# Side-chain changes in a minibinder for a PepSY domain-containing protein

Our target is a bacterial PepSY domain-containing protein.

Target sequence: MKHILTAAALMLASGLASAAADCPKAPQNQWLPVLEMQKKIVNEYGFAIKRFVTDGNCYEIYGWGLNEAKTKFVEVEVYFNPVTGAIVKKKARD

Starting binder sequence: MISEEELEKALKKLKERLKGIDDLDEIRDVVYDFLTKVVDPDMPEEEARSIARAIKRLVKLHRGDPKRAVRLAVEALRELIRRIRASQ

Computed backbone of the complex, before any changes:
């Protein structure tokens, strides 16, 4: 009883939300400063930033990311948790 | 904004200049100057800096084959510039 219902509910809630980017609501004083977020995006994730915006509860970029072969850039749209800097959603265009 | 023919000539010159550079930070700085002085003087500094750093990273990943690294860098810049232009 305790093991299956809890795990299934959490997995379904996490695994089936495939539509829009959902960032947790957080007070803006908990958000990474914009400069720190931009440094993380470029230096840790390796994206080139064309545009950086706030989109609801997320930081978001439009820019460029390396393909799997690491031989060229493709256009990307990426959403970040603004508190942790983790990628929430990434869309790549060919 | 420079023409497609002017862009190709400028990229050919950039390719030759990059072949002579070993320092990754110098490559980044040369690419930044190319974007802001040759391609588009009105390009936002943050965008140009971000692209230049991305090109530095691409070259770094391919340091084992310097000719290929430069070729990939120039091809990547060509595509980035064309797509930026198309979005304007």

Every structure and every shift in binding here comes from computation, and none from measurement.

## 1. Leucine 58 to methionine, leucine 72 to proline

We begin with the binder's Leu58, in helix 3, which rests against target Thr71 and Phe73, and its Leu72, in helix 4, which also meets Thr71. Changing both is predicted to weaken binding sharply. No reliable complex emerges. Proline probably disrupts helix 4, though we cannot separate the two changes.

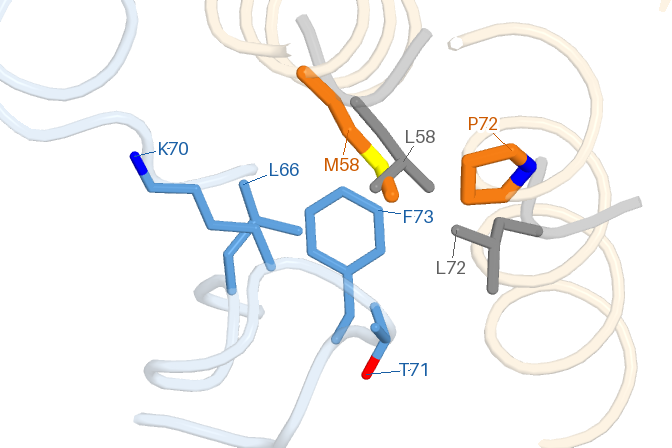
Leucine 58 to methionine and leucine 72 to proline, with old side chains gray, new ones orange, and target Leu66, Lys70, Thr71 and Phe73 blue. Dashes in these pictures mark polar contacts in a single prediction; some don't hold up in repeat predictions, and the text doesn't count them.

## 2. Leucine 80 to lysine

Back in the starting design, Leu80 of helix 4 lies against the target's Trp64 and Phe73. The lysine mutant is expected to be a far weaker binder. Its placement is uncertain, but burying a charge against aromatic rings is likely costly.

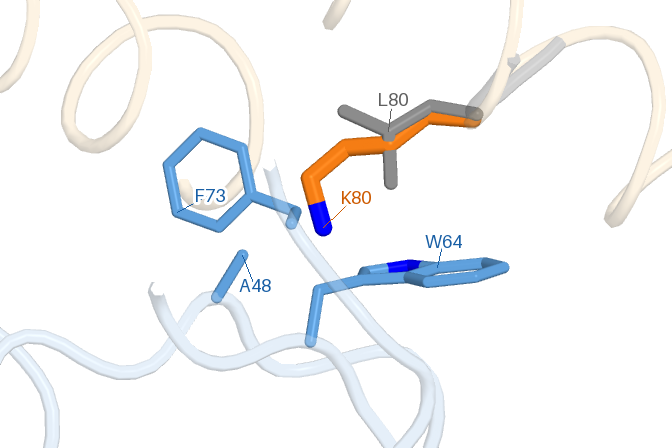
Leucine 80 to lysine, overlaid on the earlier pose, near target Ala48, Trp64 and Phe73.

## 3. Alanine 76 to arginine

One turn earlier, the binder's Ala76 touches target Phe73. Arginine here is predicted to diminish binding greatly. We get no dependable arrangement of the two proteins, perhaps because this long, charged side chain cannot fit.

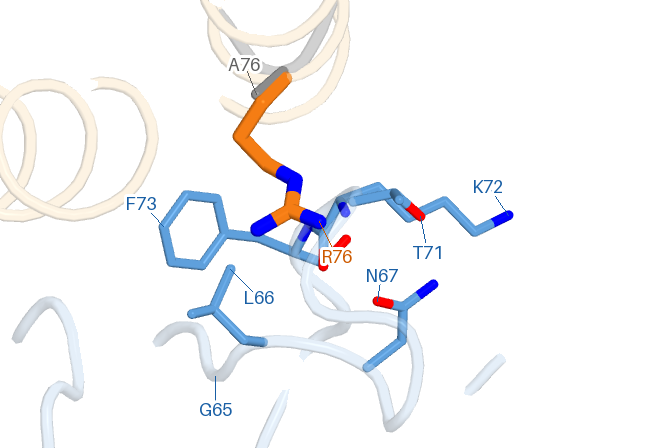
Alanine 76 to arginine, overlaid on the earlier pose, near target Leu66, Thr71, Lys72 and Phe73.

## 4. Alanine 76 to asparagine

Now the same alanine, beside target Phe73, becomes asparagine. This change is predicted to strengthen binding, giving us the best design so far. Asn76 hydrogen-bonds to the target backbone at Thr71 and Phe73 and lies against Lys72 and Phe73. A compact amide seems to suit this exposed backbone, even though binder Arg83 loses its packing against target Glu75.

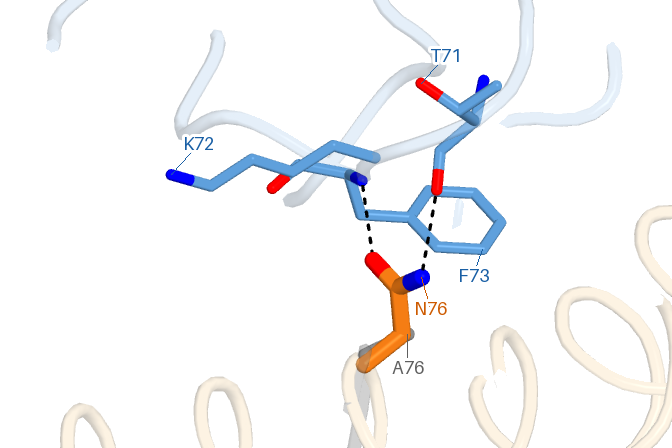
Alanine 76 to asparagine, with target Thr71, Lys72 and Phe73.

## 5. Isoleucine 55 to serine

Carrying Asn76 forward, we turn to binder Ile55, which only grazes target Phe73 from helix 3. Serine is predicted to weaken binding. It makes no lasting target contact. Binder Glu79 gains a salt bridge to target Lys72, but the hydrogen bonds to target Ile49 and Thr71 disappear, as does packing against Val42. Isoleucine may help hold the binding helices in position.

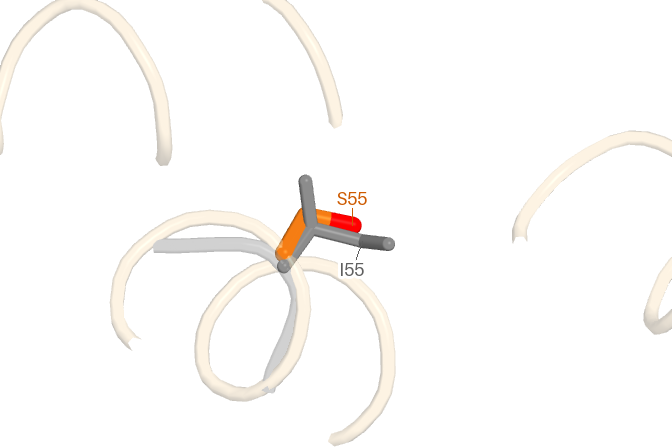
Isoleucine 55 to serine, with the old binder overlaid on the new pose.

## 6. Leucine 80 to isoleucine, arginine 83 to glutamine

In the best design so far, Leu80 touches target Trp64, and Arg83 forms a salt bridge with target Glu75. Together, these changes are predicted to boost binding greatly, and we keep both. Ile80 reaches Phe73 as well as Trp64, while Gln83 hydrogen-bonds to Trp64 and rests against Glu75. The pair apparently fits the aromatic patch more closely.

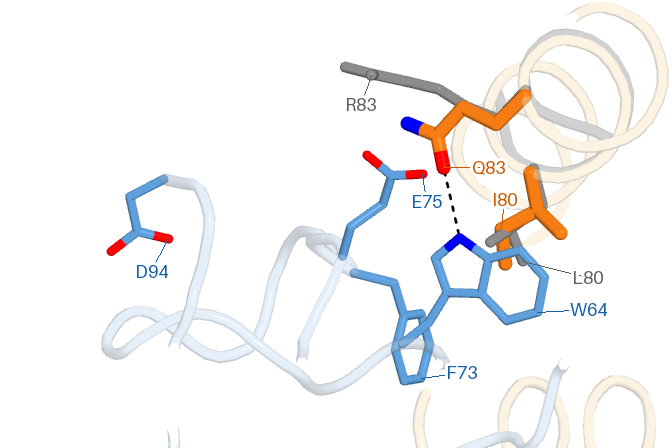
Leucine 80 to isoleucine and arginine 83 to glutamine, with target Trp64, Phe73 and Glu75.

## 7. Serine 50 to valine

On helix 3, binder Ser50 touches target Ala48 and hydrogen-bonds to the backbone of Ile49. With valine, we expect a much weaker binder. Val50 contacts Ala48 and Trp64 but has no hydroxyl for that bond, and packing against target Val42, Lys50 and Lys72 is lost. Serine may anchor the helix to this strand.

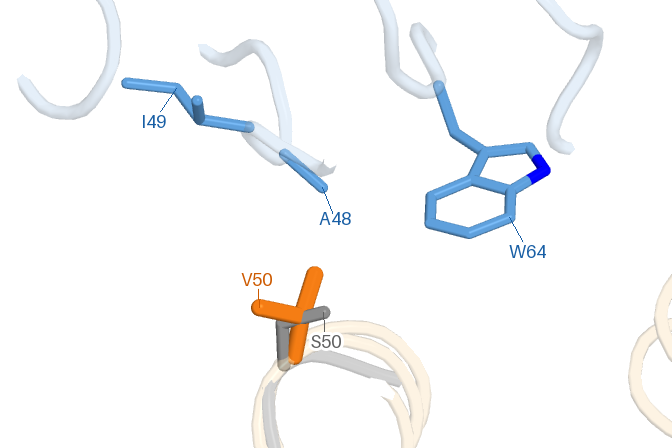
Serine 50 to valine, with the old binder overlaid on the new pose, near target Ala48, Ile49 and Trp64.

## 8. Isoleucine 51 to lysine

Next door, binder Ile51 leans on target Trp64. Lysine is predicted to diminish binding. Yet it keeps that contact and adds a hydrogen bond to the backbone of target Ile49. The cost of partly burying a charge may outweigh the new bond.

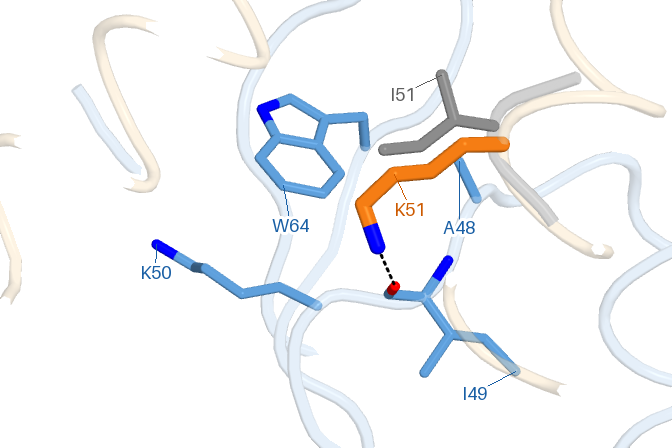
Isoleucine 51 to lysine, with target Ala48, Ile49, Lys50 and Trp64.

## 9. Isoleucine 80 to leucine

What if binder Ile80, which spans target Trp64 and Phe73, returns to leucine while Gln83 stays? This mutant is expected to be a weaker binder. Leucine retains only Trp64. Here position 80 is isolated, and isoleucine's branching appears better shaped to meet both rings.

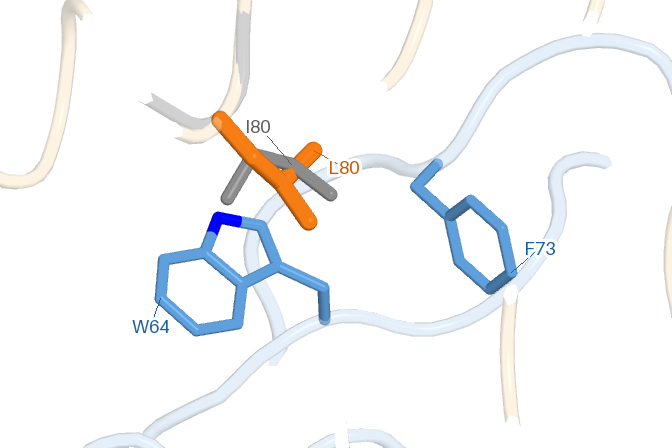
Isoleucine 80 to leucine, with target Trp64 and Phe73.

## 10. Isoleucine 80 to leucine, serine 87 to lysine

The same change beside the aromatic rings now comes with one at binder Ser87, which hydrogen-bonds to target Lys50. The combination is predicted to weaken binding. Leu80 again misses Phe73, and Lys87 gives up the bond, merely brushing target Glu75. Since leucine alone is unfavorable, lysine's share is unclear.

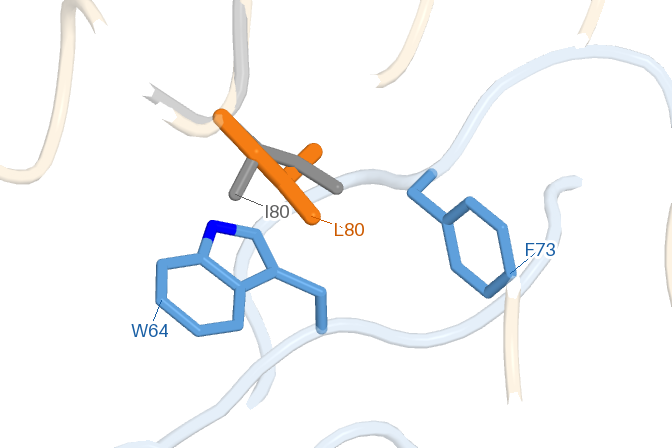
Isoleucine 80 to leucine, beside target Trp64 and Phe73.

## 11. Arginine 68 to lysine

Binder Arg68, in helix 4, makes only glancing contact with target Thr71. Lysine is predicted to leave binding essentially unchanged, so arginine stays. Lys68 has no persistent target contact, and this peripheral site seems to accept either positive side chain.

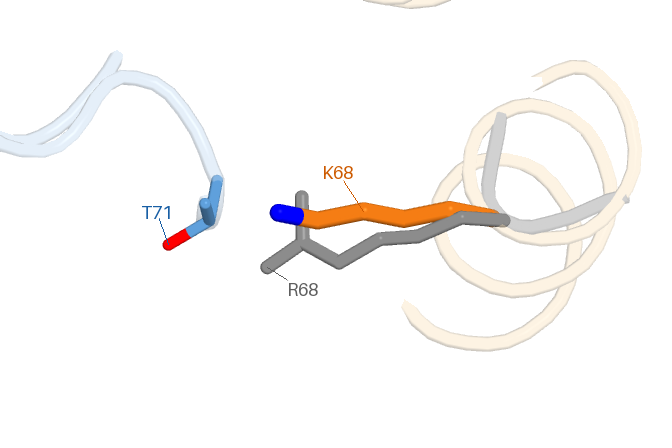
Arginine 68 to lysine, with target Thr71.

## 12. Histidine 62 to glutamate

The binder's His62 hydrogen-bonds to the backbone of Lys70 in a target loop. Glutamate is predicted to diminish binding. It scarcely reaches Lys70, and binder Leu58 loses target Thr71. Histidine can donate a hydrogen bond where charged glutamate cannot, which may explain the difference.

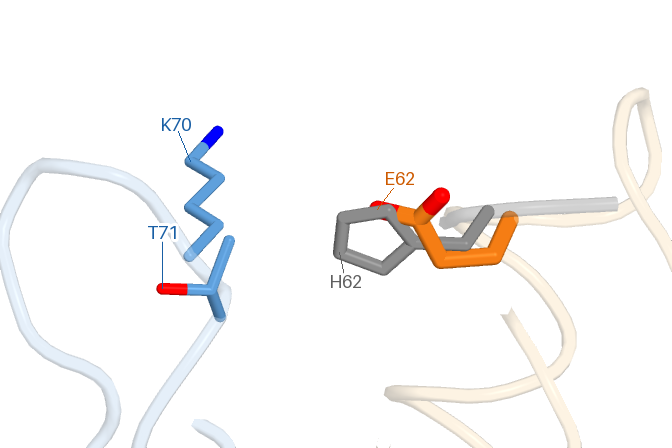
Histidine 62 to glutamate, with target Lys70 and Thr71.

## 13. Isoleucine 51 to valine, leucine 61 to glutamine

Binder Ile51 sits against target Trp64, and binder Leu61 against target Lys70. We expect this double mutant to be a weaker binder. Val51 keeps Trp64, but Gln61 only skims target Leu66 and Lys70, and binder Leu58 parts from Thr71. A looser fit on the loop is plausible, although neither change is tested alone.

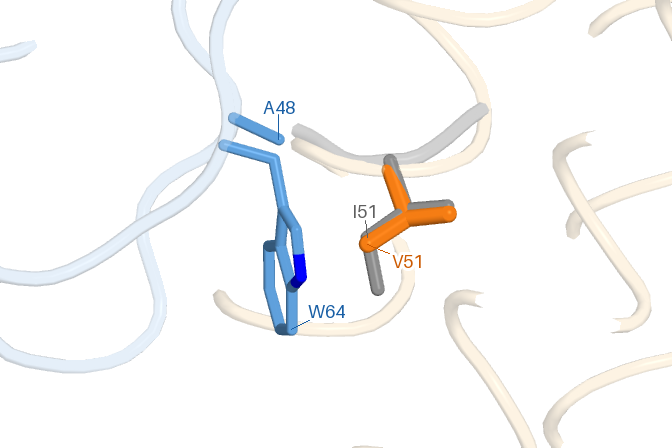
Isoleucine 51 to valine, with target Ala48 and Trp64.

## 14. Serine 50 to asparagine, isoleucine 80 to threonine

Here we change both binder Ser50, bonded to the backbone of target Ile49, and binder Ile80, against Trp64 and Phe73. Binding is predicted to weaken severely. Asn50 hardly meets Ile49, Thr80 keeps only Trp64, and binder Ile51 loses that ring. The missing hydrogen bond and the reduced nonpolar packing could both contribute.

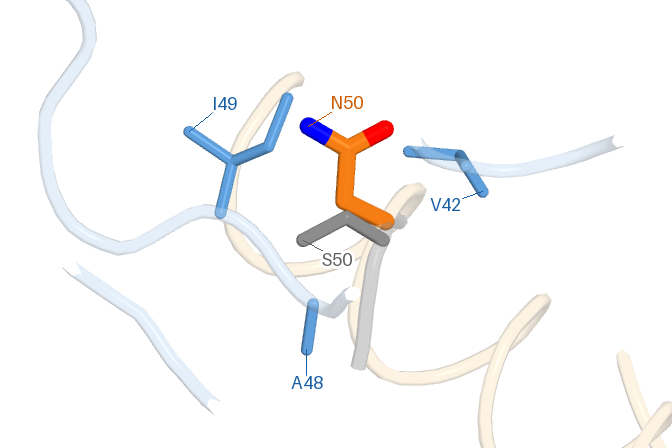
Serine 50 to asparagine, with target Val42, Ala48 and Ile49.

## 15. Arginine 57 to asparagine

From helix 3, binder Arg57 lies over Gly46 in a target loop. Asparagine is predicted to diminish binding. It has just a faint contact with target Val42 and is probably too short to cover the glycine.

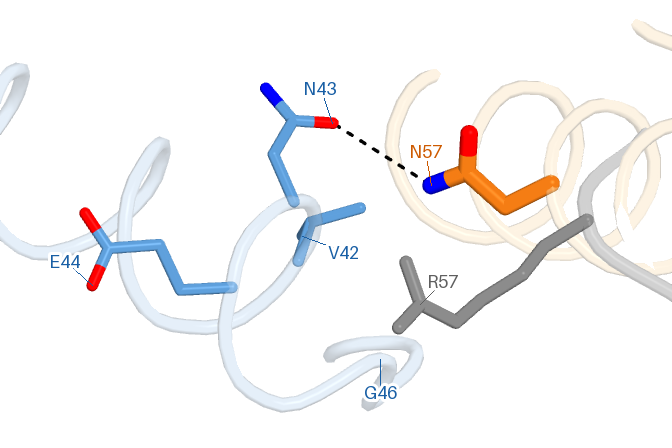
Arginine 57 to asparagine, with target Val42, Asn43, Glu44 and Gly46.

## 16. Leucine 61 to glutamate, isoleucine 80 to leucine

Recall that binder Leu61 meets target Lys70, while Ile80 meets both aromatic rings. This mutant is expected to be a weaker binder. Glu61 still rests against Lys70, without a salt bridge, and Leu80 loses Phe73. The change at position 80 could account for the outcome by itself.

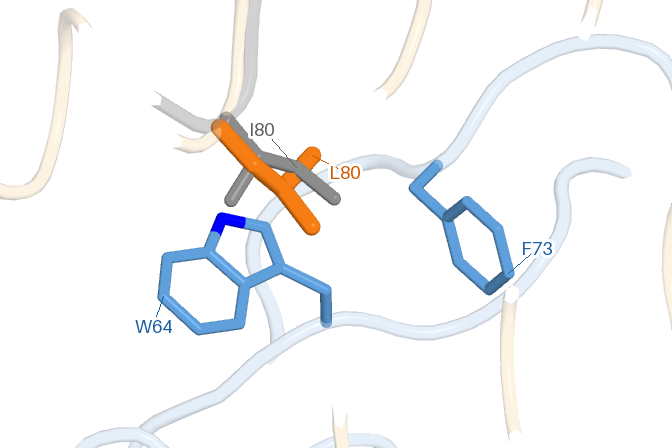
Isoleucine 80 to leucine, near target Trp64 and Phe73.

## 17. Glutamate 46 to leucine

Early in helix 3, binder Glu46 has no stable contact with the target. Leucine is predicted to boost binding, and it joins the best design so far. Leu46 settles against target Gln38 and Ile49, and binder Ser50 gains packing against Ile49 too. A nonpolar side chain seems to extend the interface onto unused surface.

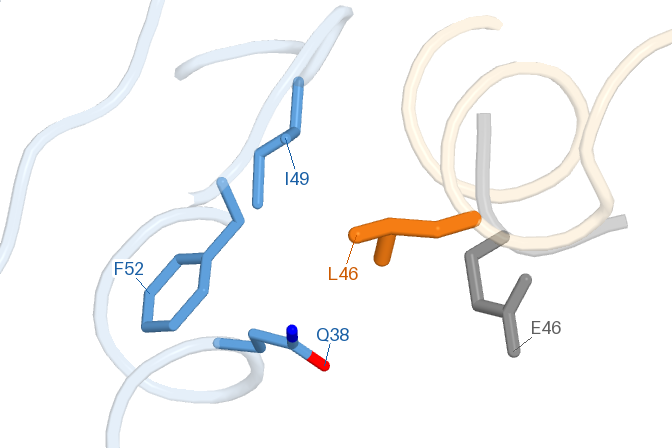
Glutamate 46 to leucine, with target Gln38, Ile49 and Phe52.

## 18. Arginine 57 to tyrosine

With Leu46 in place, we revisit binder Arg57, over target Gly46. Tyrosine is predicted to weaken binding. Its ring contacts target Leu66 instead. Like asparagine, it leaves Gly46, suggesting that arginine's long, flexible reach suits this spot.

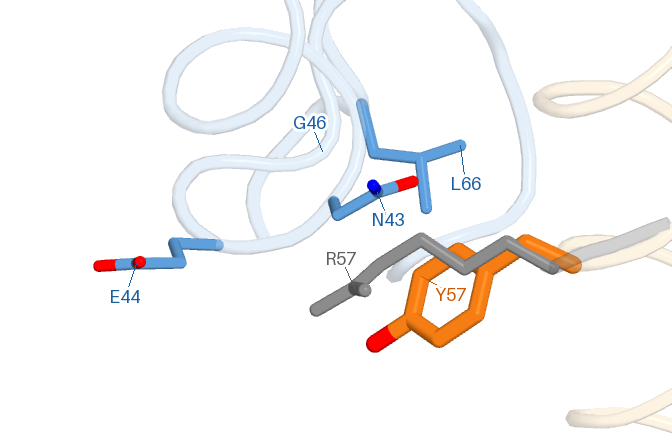
Arginine 57 to tyrosine, with target Asn43, Glu44, Gly46 and Leu66.

## What this target wants from a binder

The best design overall is mutant 17, expected to be a far stronger binder than the start. It carries glutamate 46 to leucine, alanine 76 to asparagine, leucine 80 to isoleucine and arginine 83 to glutamine.

Final sequence: MISEEELEKALKKLKERLKGIDDLDEIRDVVYDFLTKVVDPDMPELEARSIARAIKRLVKLHRGDPKRAVRLAVENLREIIRQIRASQ

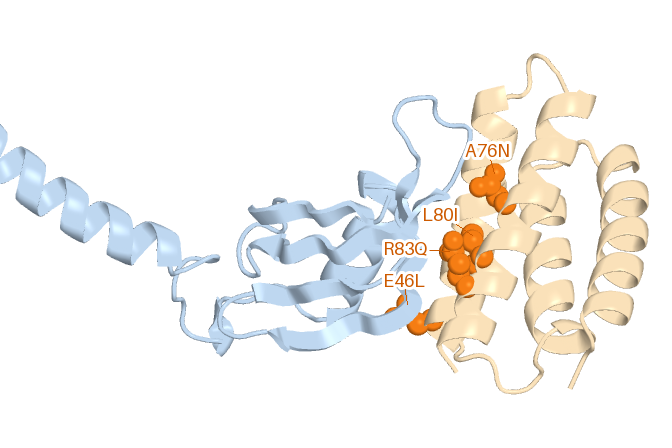
The final complex, with the target pale blue, the binder pale orange and side chains that differ from the start as orange spheres.

Binder helices 3 and 4 carry the interface. The predictions favor nonpolar side chains around target Trp64 and Phe73, notably the binder's Ile51 and Ile80, with Leu46 extending coverage to target Gln38 and Ile49. They also favor polar groups that bond to the target backbone, at binder Ser50, His62 and Asn76, and a long arginine at position 57. Binder Gln83 bonds to Trp64, though its contribution is never isolated.

The predictions argue against lysine at binder positions 51 and 80, arginine at 76, giving up the backbone hydrogen bonds, and probably proline within helix 4. They also favor keeping binder Ile55, a reminder that a residue can matter with almost no target contact.